Side-chain replacements in a nanobody directed at a Myroides META domain-containing protein

The target is a META domain-containing protein from an unclassified Myroides, possibly a single domain of it.

Target sequence: MKKLGLGIAVVCALITAGCKSQAVQSEQNQSQMTTPTKTFEIEGEWVLIDMKSHYMTDETLEDLFPVKIPFMVVDAKEMMIYGNNGCNVYRGPIKQLDEQRFILDKGVASTLKYCSGVKQTVYMQVLGEVKEYKVENDTLLLHSKDEKVYLKFKKSK

Starting nanobody, numbered sequentially rather than by an antibody scheme: QVQLQESGGGLVQAGGSLRLSCAASGSISTDAIWDWDRQAPGKQRELVATIINPGNTIYADSVKGRFTISRDNAKNTVYLQMNSLKPEDTAVYYCNALQAVAENKVRLYWGQGTQVTVSS

Co-folded model of the target and the binder:
Amino acid sequence: MKKLGLGIAVVCALITAGCKSQAVQSEQNQSQMTTPTKTFEIEGEWVLIDMKSHYMTDETLEDLFPVKIPFMVVDAKEMMIYGNNGCNVYRGPIKQLDEQRFILDKGVASTLKYCSGVKQTVYMQVLGEVKEYKVENDTLLLHSKDEKVYLKFKKSK
Amino acid sequence: QVQLQESGGGLVQAGGSLRLSCAASGSISTDAIWDWDRQAPGKQRELVATIINPGNTIYADSVKGRFTISRDNAKNTVYLQMNSLKPEDTAVYYCNALQAVAENKVRLYWGQGTQVTVSS
Repeated sequence: MKKLGLGIAVVCALITAGCKSQAVQSEQNQSQMTTPTKTFEIEGEWVLIDMKSHYMTDETLEDLFPVKIPFMVVDAKEMMIYGNNGCNVYRGPIKQLDEQRFILDKGVASTLKYCSGVKQTVYMQVLGEVKEYKVENDTLLLHSKDEKVYLKFKKSK
Repeated sequence: QVQLQESGGGLVQAGGSLRLSCAASGSISTDAIWDWDRQAPGKQRELVATIINPGNTIYADSVKGRFTISRDNAKNTVYLQMNSLKPEDTAVYYCNALQAVAENKVRLYWGQGTQVTVSS
């Protein structure tokens, strides 16, 4: 299982403020003042199962990521992604997210550990090129607009 | 379980300075990524500054040259020095930390936020 702990937190914390004050105020104001939370099928934790880049031929994921397989968490509430790129943790803001589009903003950052043989930069390059997504049967496909590059993930439990 | 707590917010005149602190209740990895984000009323939360150990920093264009993020690993604390403040810097400022906690797990910690209000 993933880390446990609090699977948090990130999703739930925002709402609590609306319920605190006096019952009369909270009930009336909260129902009218709170912004509806949108949920998208891309939200959640995703482990990479396939990738296509401009430069790959027949490499397996194990060839590209001998240390650990990349994964991505999408947090639509905070409009961000984070995860591990095969060696380093990374995060970045989402610029646009709807039922079909997934576009990252500038400012994706990662730590800078060296991991021999890991192709983390290839993962990050494809991630920066994807523009659209589709979710089917716990499988997430992120792809460029021309579909020449993609990342495919399986939902993590 | 690590909790983050921001402090140092308040009311300040335009052109002034504030220093925000974000203290962790326990150890955070030296490899963690720390961010300061902010959210003004009615707007989306936005990234302000990032510090990556060993010391790389990234800033939003709107604050570059005015804000400085720094880290004190011995105190498990991150700081945001905010100079030349403008009314548009008014927001709740949140810190967060992202670290690996197992081979295939990461953990994201958020603070509760501190209000910064810049009067004209």

All structures and changes in binding described here come from calculation, and none has been measured.

(1) The first variant carries I52L in CDR2, and predicted affinity falls. In the starting design, Ile52 rests against the target's Thr111, whereas the leucine variant cannot be placed on the target with confidence. Leucine is the same size but branches farther from the backbone, so shape may matter here. The starting design remains the incumbent.

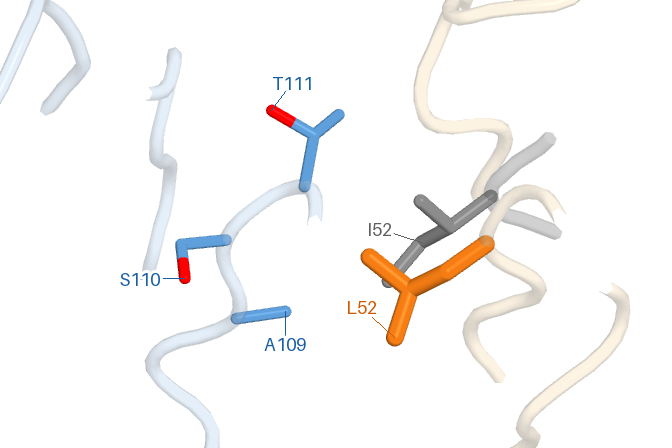
I52L near target residues Ala109, Ser110 and Thr111, with the old side chain in gray, the new one in orange and the target's residues in blue. In every panel, a dashed line is a polar contact in that particular model; only those that persist from model to model count as bonds in the text.

(2) With D35E in CDR1, predicted affinity rises. Both acids lie against the target's Arg91 and form a salt bridge with it, but the longer glutamate may reach it more comfortably. The binder's Ile33 also gains a backbone hydrogen bond to Arg91 while losing contact with target Val89. This variant becomes the incumbent.

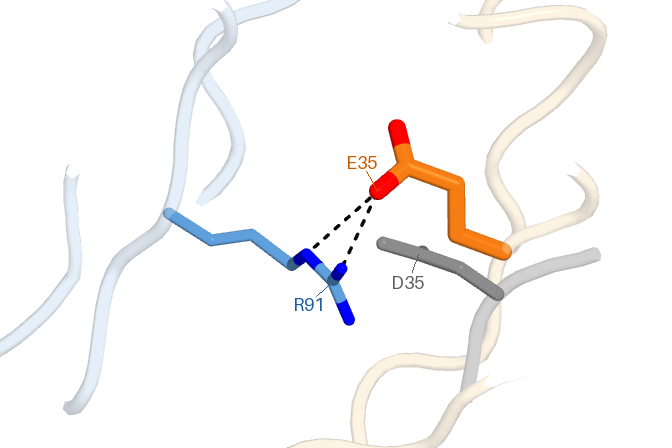
D35E beside the target's Arg91.

(3) Two CDR3 replacements, A100E and L108M, together bring a large increase in predicted affinity. Ala100 only grazed the target's Val89, whereas Glu100 forms salt bridges with its Lys68 and Lys113. Met108 preserves the leucine's contacts with target Met80 and Tyr82 and also reaches Arg91. The new charge pairing is an attractive explanation, but neither replacement is tested alone. Both are carried forward.

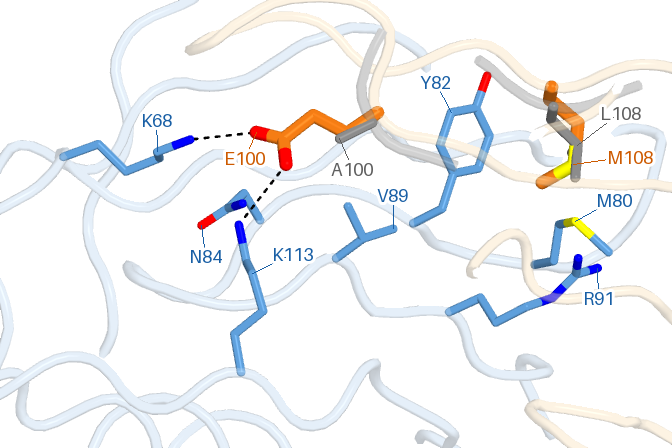
A100E and L108M among target residues including Lys68, Met80, Tyr82, Arg91 and Lys113.

(4) The combination of T50Y and N56V in CDR2 with L98P in CDR3 is strongly disfavored by the calculation, and no reliable complex emerges. Thr50 and Asn56 were marginal contacts of the target's Ala109 and Leu112, but Leu98 lay against its Tyr82, Val89 and Arg91. Proline would remove that packing and constrain the backbone, making it a plausible, though unproven, cause. The incumbent stands.

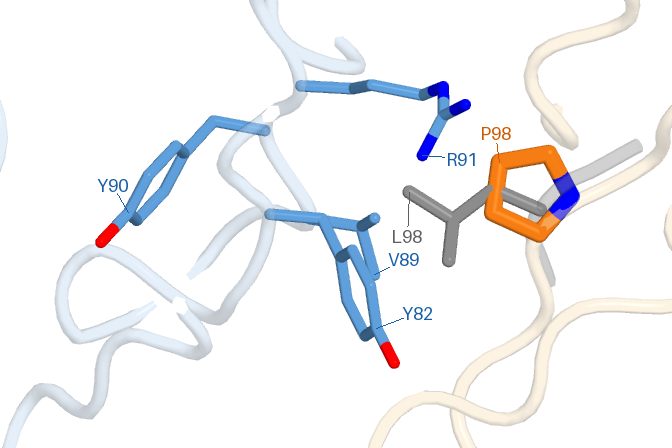
L98P with target residues Tyr82, Val89, Tyr90 and Arg91.

(5) A variant combining I33Q in CDR1 and N104E in CDR3 scores far below the incumbent. Ile33 covered the target's Arg91 and Ala109 to Thr111; glutamine retains only Thr111 and hydrogen bonds to the backbone of Val89. Glu104 leans on target Phe71, which the asparagine only brushed. The binder shifts, losing contacts with target Gly107 and the salt bridge from its own Asp61 to target Lys106. Lost nonpolar coverage may contribute, and neither replacement is kept.

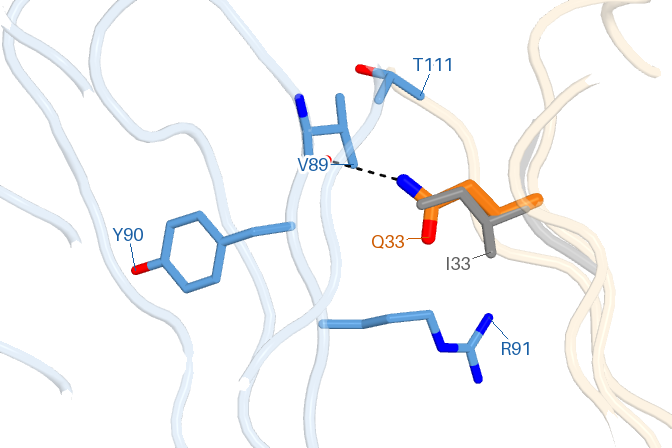
I33Q near target Val89, Arg91 and Thr111, with the old binder laid onto the new pose.

(6) Predicted affinity decreases sharply with E35Y and E100Q. Tyr35 touches the target's Met80 and Arg91 but cannot form the salt bridge. Gln100 gives up the pairing with target Lys68 and Lys113 for a hydrogen bond to Asn84 and contact with Val89. The binder's Asn96 also loses its hydrogen bond to Arg91. Neutral contacts appear to be poor substitutes here, although the two effects cannot be separated. Both glutamates stay.

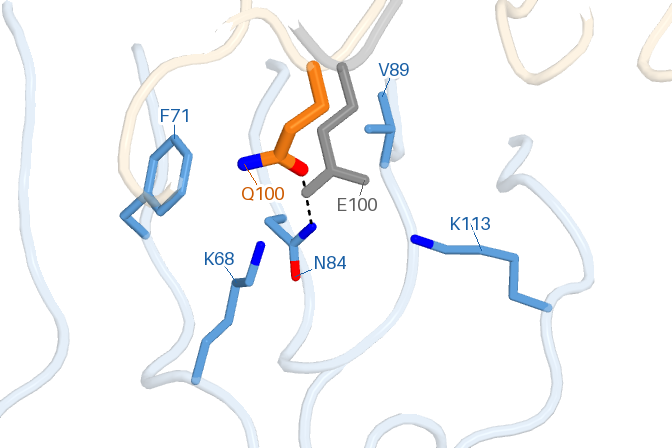
E100Q with target residues Lys68, Phe71, Asn84, Val89 and Lys113.

(7) The CDR3 replacement E103W is predicted to be helpful. Glu103 had no persistent partner in the incumbent, while tryptophan lays its broad ring against the target's Val67 and Lys68. The neighboring Asn104 now settles on target Lys68 and Phe71 and hydrogen bonds to the backbone of Ile69. A better-seated loop apparently outweighs the loss of the backbone bond between the binder's Ile33 and target Arg91. Trp103 joins the incumbent.

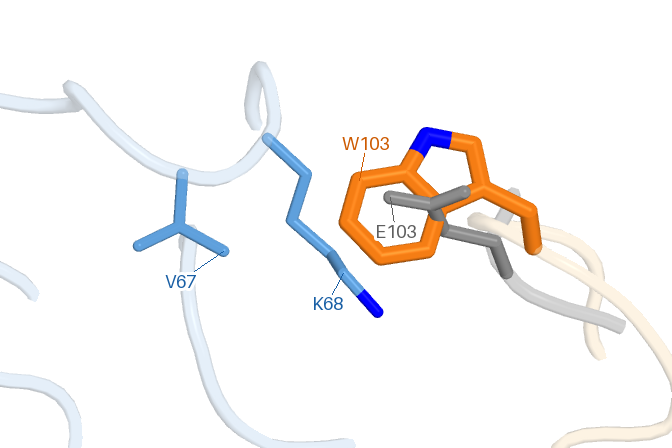
E103W beside target residues Val67 and Lys68.

(8) R107E, also in CDR3, leaves predicted affinity essentially unchanged. Neither side chain makes lasting contact with the target, which probably explains why a charge reversal matters so little. The binder's Gln44 loses contact with target Met79 at no evident cost. Arg107 is retained.

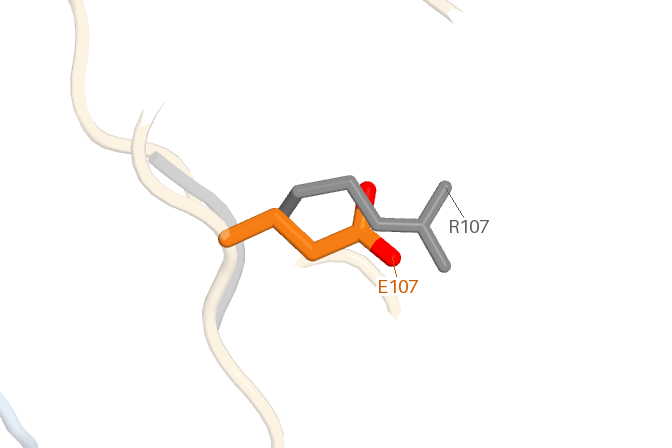
R107E, with no target residue close enough to be drawn.

(9) I52V is predicted to be harmless but offers no gain. Ile52, by now resting on the target's Ala109, gives way to a valine that rests on Ser110. Valine shares isoleucine's branching next to the backbone, which may explain why it is tolerated where leucine, in the starting design, was not. The incumbent is unchanged.

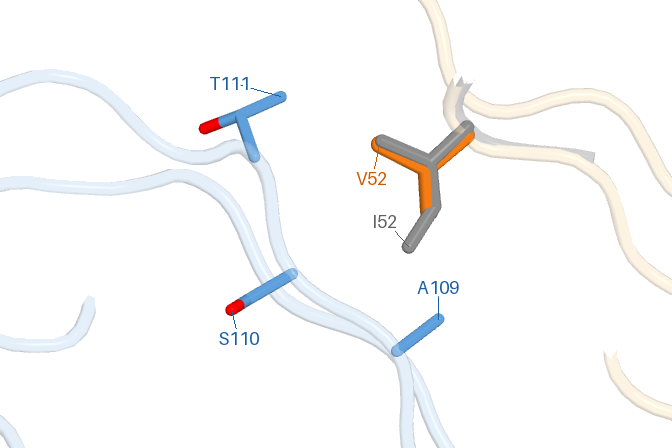
I52V with target residues Ala109, Ser110 and Thr111.

(10) With I52G, predicted affinity falls steeply. Glycine loses the contact with target Ala109 and scarcely reaches Ser110. The binder's Ile33 gains contacts, but its Gln44, Leu47 and Asn104 each lose one. Together with the leucine and valine results, this suggests that a β-branched side chain supports the local shape of CDR2. Ile52 stays.

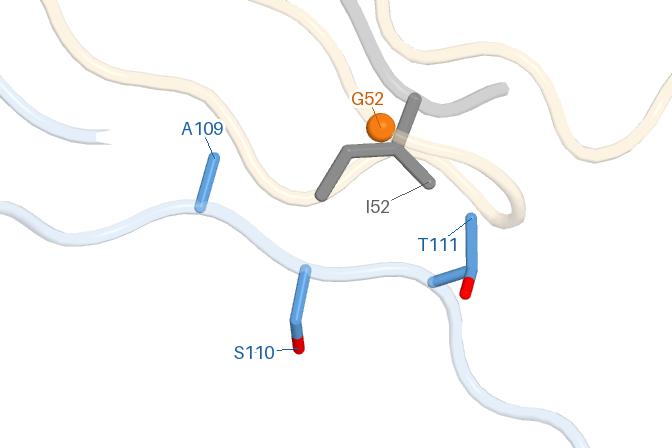
I52G with target residues Ala109, Ser110 and Thr111.

(11) The variant I33V scores well below the incumbent, by a wide margin. Valine still touches the target's Arg91 but no longer contacts Ala109, Ser110 or Thr111. The shortening tolerated at binder position 52 is thus costly in the model at position 33, probably because the full side chain is needed to span strand and loop. Ile33 is retained.

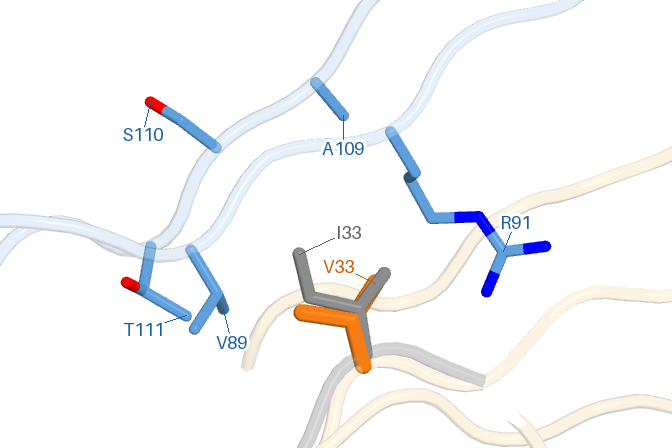
I33V with target residues Val89, Arg91, Ala109, Ser110 and Thr111.

(12) L98Q is predicted to be very harmful, and the calculation finds no dependable binding arrangement. Leu98 occupied the patch formed by the target's Tyr82, Val89 and Arg91, where a polar amide would presumably be buried without adequate partners. This single replacement supports the suspicion raised by proline in variant 4. The leucine stays.

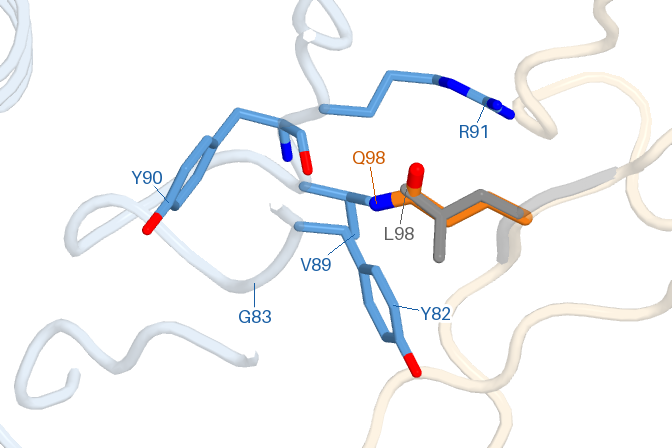
L98Q near target Tyr82, Val89 and Arg91, with the variant laid onto the earlier design's pose.

(13) Introducing I33L, E35D and M108L together lowers predicted affinity. Leu33 touches the same target residues as isoleucine, and Asp35 keeps the salt bridge to target Arg91. Leu108 retains target Tyr82 but exchanges Arg91 for Met80. These similar contacts do not readily explain the decline, although returning to aspartate undoes the replacement favored in variant 2. None is adopted.

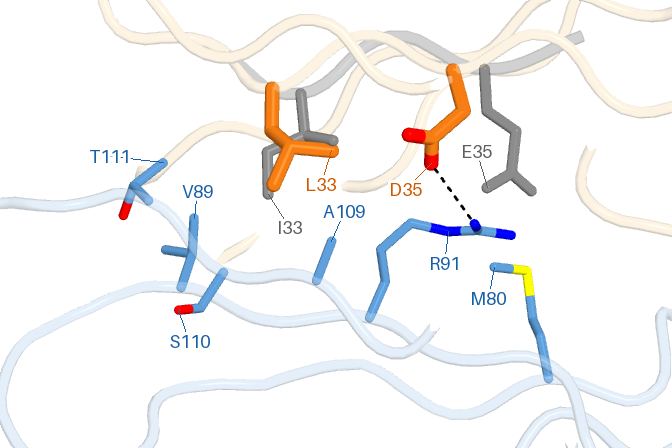
I33L and E35D among target residues including Arg91, Ala109, Ser110 and Thr111.

(14) A97E in CDR3 scores level with the incumbent. Alanine lay at the fringe of the target's Arg91, yet glutamate forms no stable contact with it. The binder shifts, gaining contacts with target Met80, Val89 and Thr111 and losing one with Gly107. An acid placed near an arginine does not necessarily pair with it. Ala97 remains.

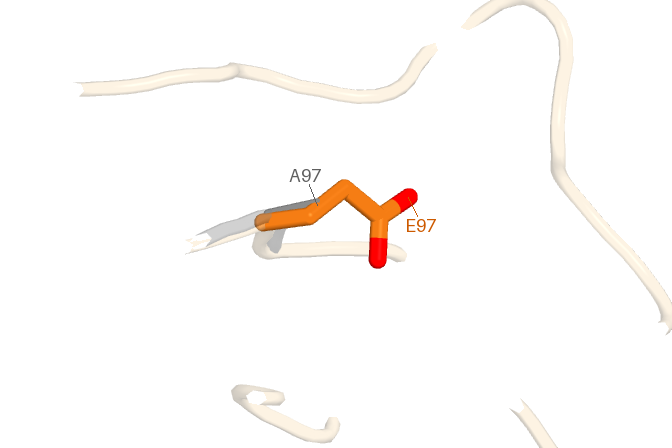
A97E, with the old binder laid onto the new pose and no target residue close enough to be drawn.

(15) Pairing I33W with N96D in CDR3 produces a large decrease in predicted affinity. Tryptophan adds the target's Val89 and Tyr90 to the isoleucine's contacts, and Asp96 turns a hydrogen bond with target Arg91 into a salt bridge. However, the binder moves, and its framework residues Gln44 and Leu47 lose their hold on target Met79, Pro93 and Gly107. The bulky ring may gain local contact at the expense of overall fit. The incumbent is kept.

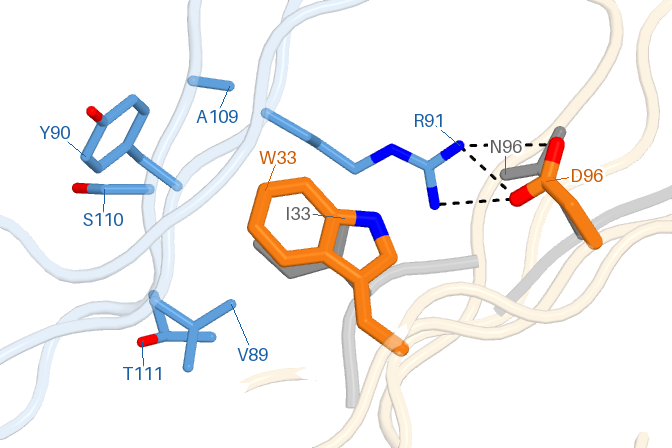
I33W and N96D among target residues including Val89, Tyr90, Arg91 and Thr111.

(16) The variant carrying E35G in CDR1, I58Y in CDR2 and A102G in CDR3 is favored by the calculation. Gly35 surrenders the salt bridge to target Arg91, but the binder's Asp37 takes it over and Thr50 moves into contact, perhaps using the vacated space. Tyr58 lies on target Lys106 and Gly107, where isoleucine touched Gly107 and Ala109. Position 102 has no consistent target contact before or after. Credit cannot be divided, and all three replacements enter the incumbent.

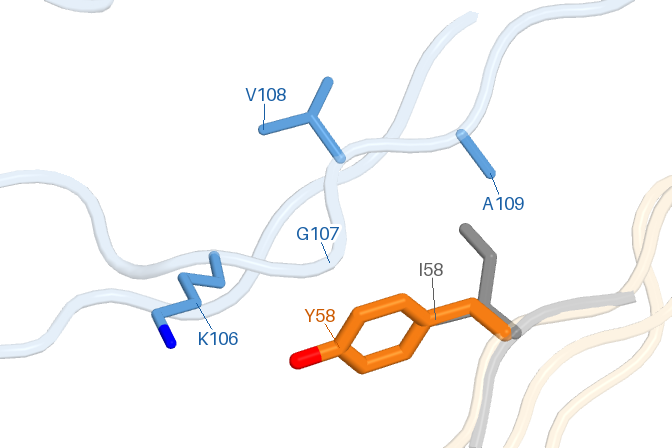
I58Y with target residues Lys106, Gly107, Val108 and Ala109.

(17) On its own, N96D makes no appreciable difference to predicted affinity. A salt bridge replaces the hydrogen bond to the target's Arg91, perhaps adding little because the binder's Asp37 already balances that charge. This points toward Trp33 as the liability in variant 15, although the backgrounds differ. Asn96 is retained.

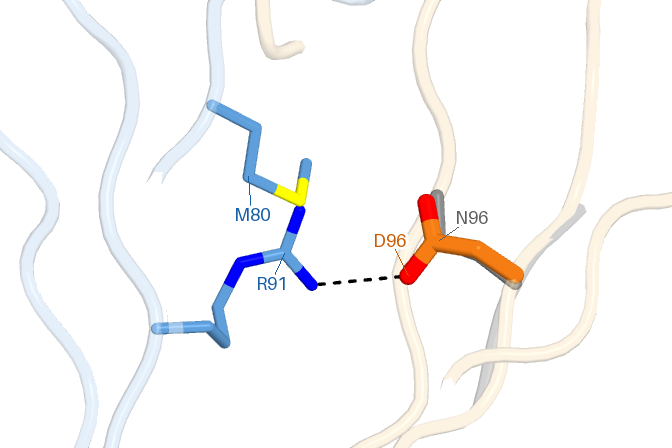
N96D with target residues Met80 and Arg91.

The best design overall is variant 16, whose predicted affinity is far above that of the starting nanobody and whose interface is modelled with confidence. It differs from the start by D35G, I58Y, A100E, A102G, E103W and L108M.

Final sequence: QVQLQESGGGLVQAGGSLRLSCAASGSISTDAIWGWDRQAPGKQRELVATIINPGNTYYADSVKGRFTISRDNAKNTVYLQMNSLKPEDTAVYYCNALQEVGWNKVRMYWGQGTQVTVSS

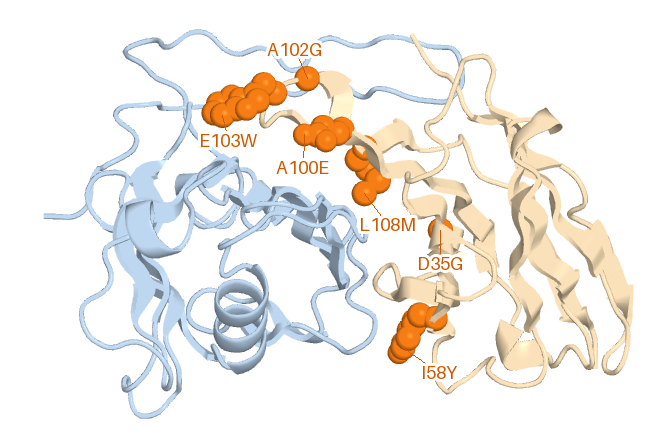
The whole final complex, with the target in pale blue, the binder in pale orange and the side chains that differ from the start as orange spheres.

The predictions favor a binder that surrounds the target's Arg91 with nonpolar packing and supplies an acidic partner. That partner can be Glu35 or, when position 35 is glycine, Asp37; a further acid at 96 adds no predicted benefit. The packing calls for isoleucine at binder position 33, reaching target Ala109 to Thr111, leucine at 98 over target Tyr82 and Val89, and isoleucine or valine at 52. The binder's Val106, Met108 and Trp110 extend this coverage across target Phe71, Tyr82 and Met80.

At the periphery, the calculations favor tryptophan at binder position 103 against target Lys68. Glu100, pairing with target Lys68 and Lys113, and Tyr58, lying on Lys106 and Gly107, also belong to favored designs, though neither was introduced alone. The predictions argue against shortening Ile33, placing leucine or glycine at 52, or making position 98 polar and, less certainly, against a bulky or polar residue at 33 or a neutral one at 100. Acids without a partner, as at 97 and 107, bring no predicted gain.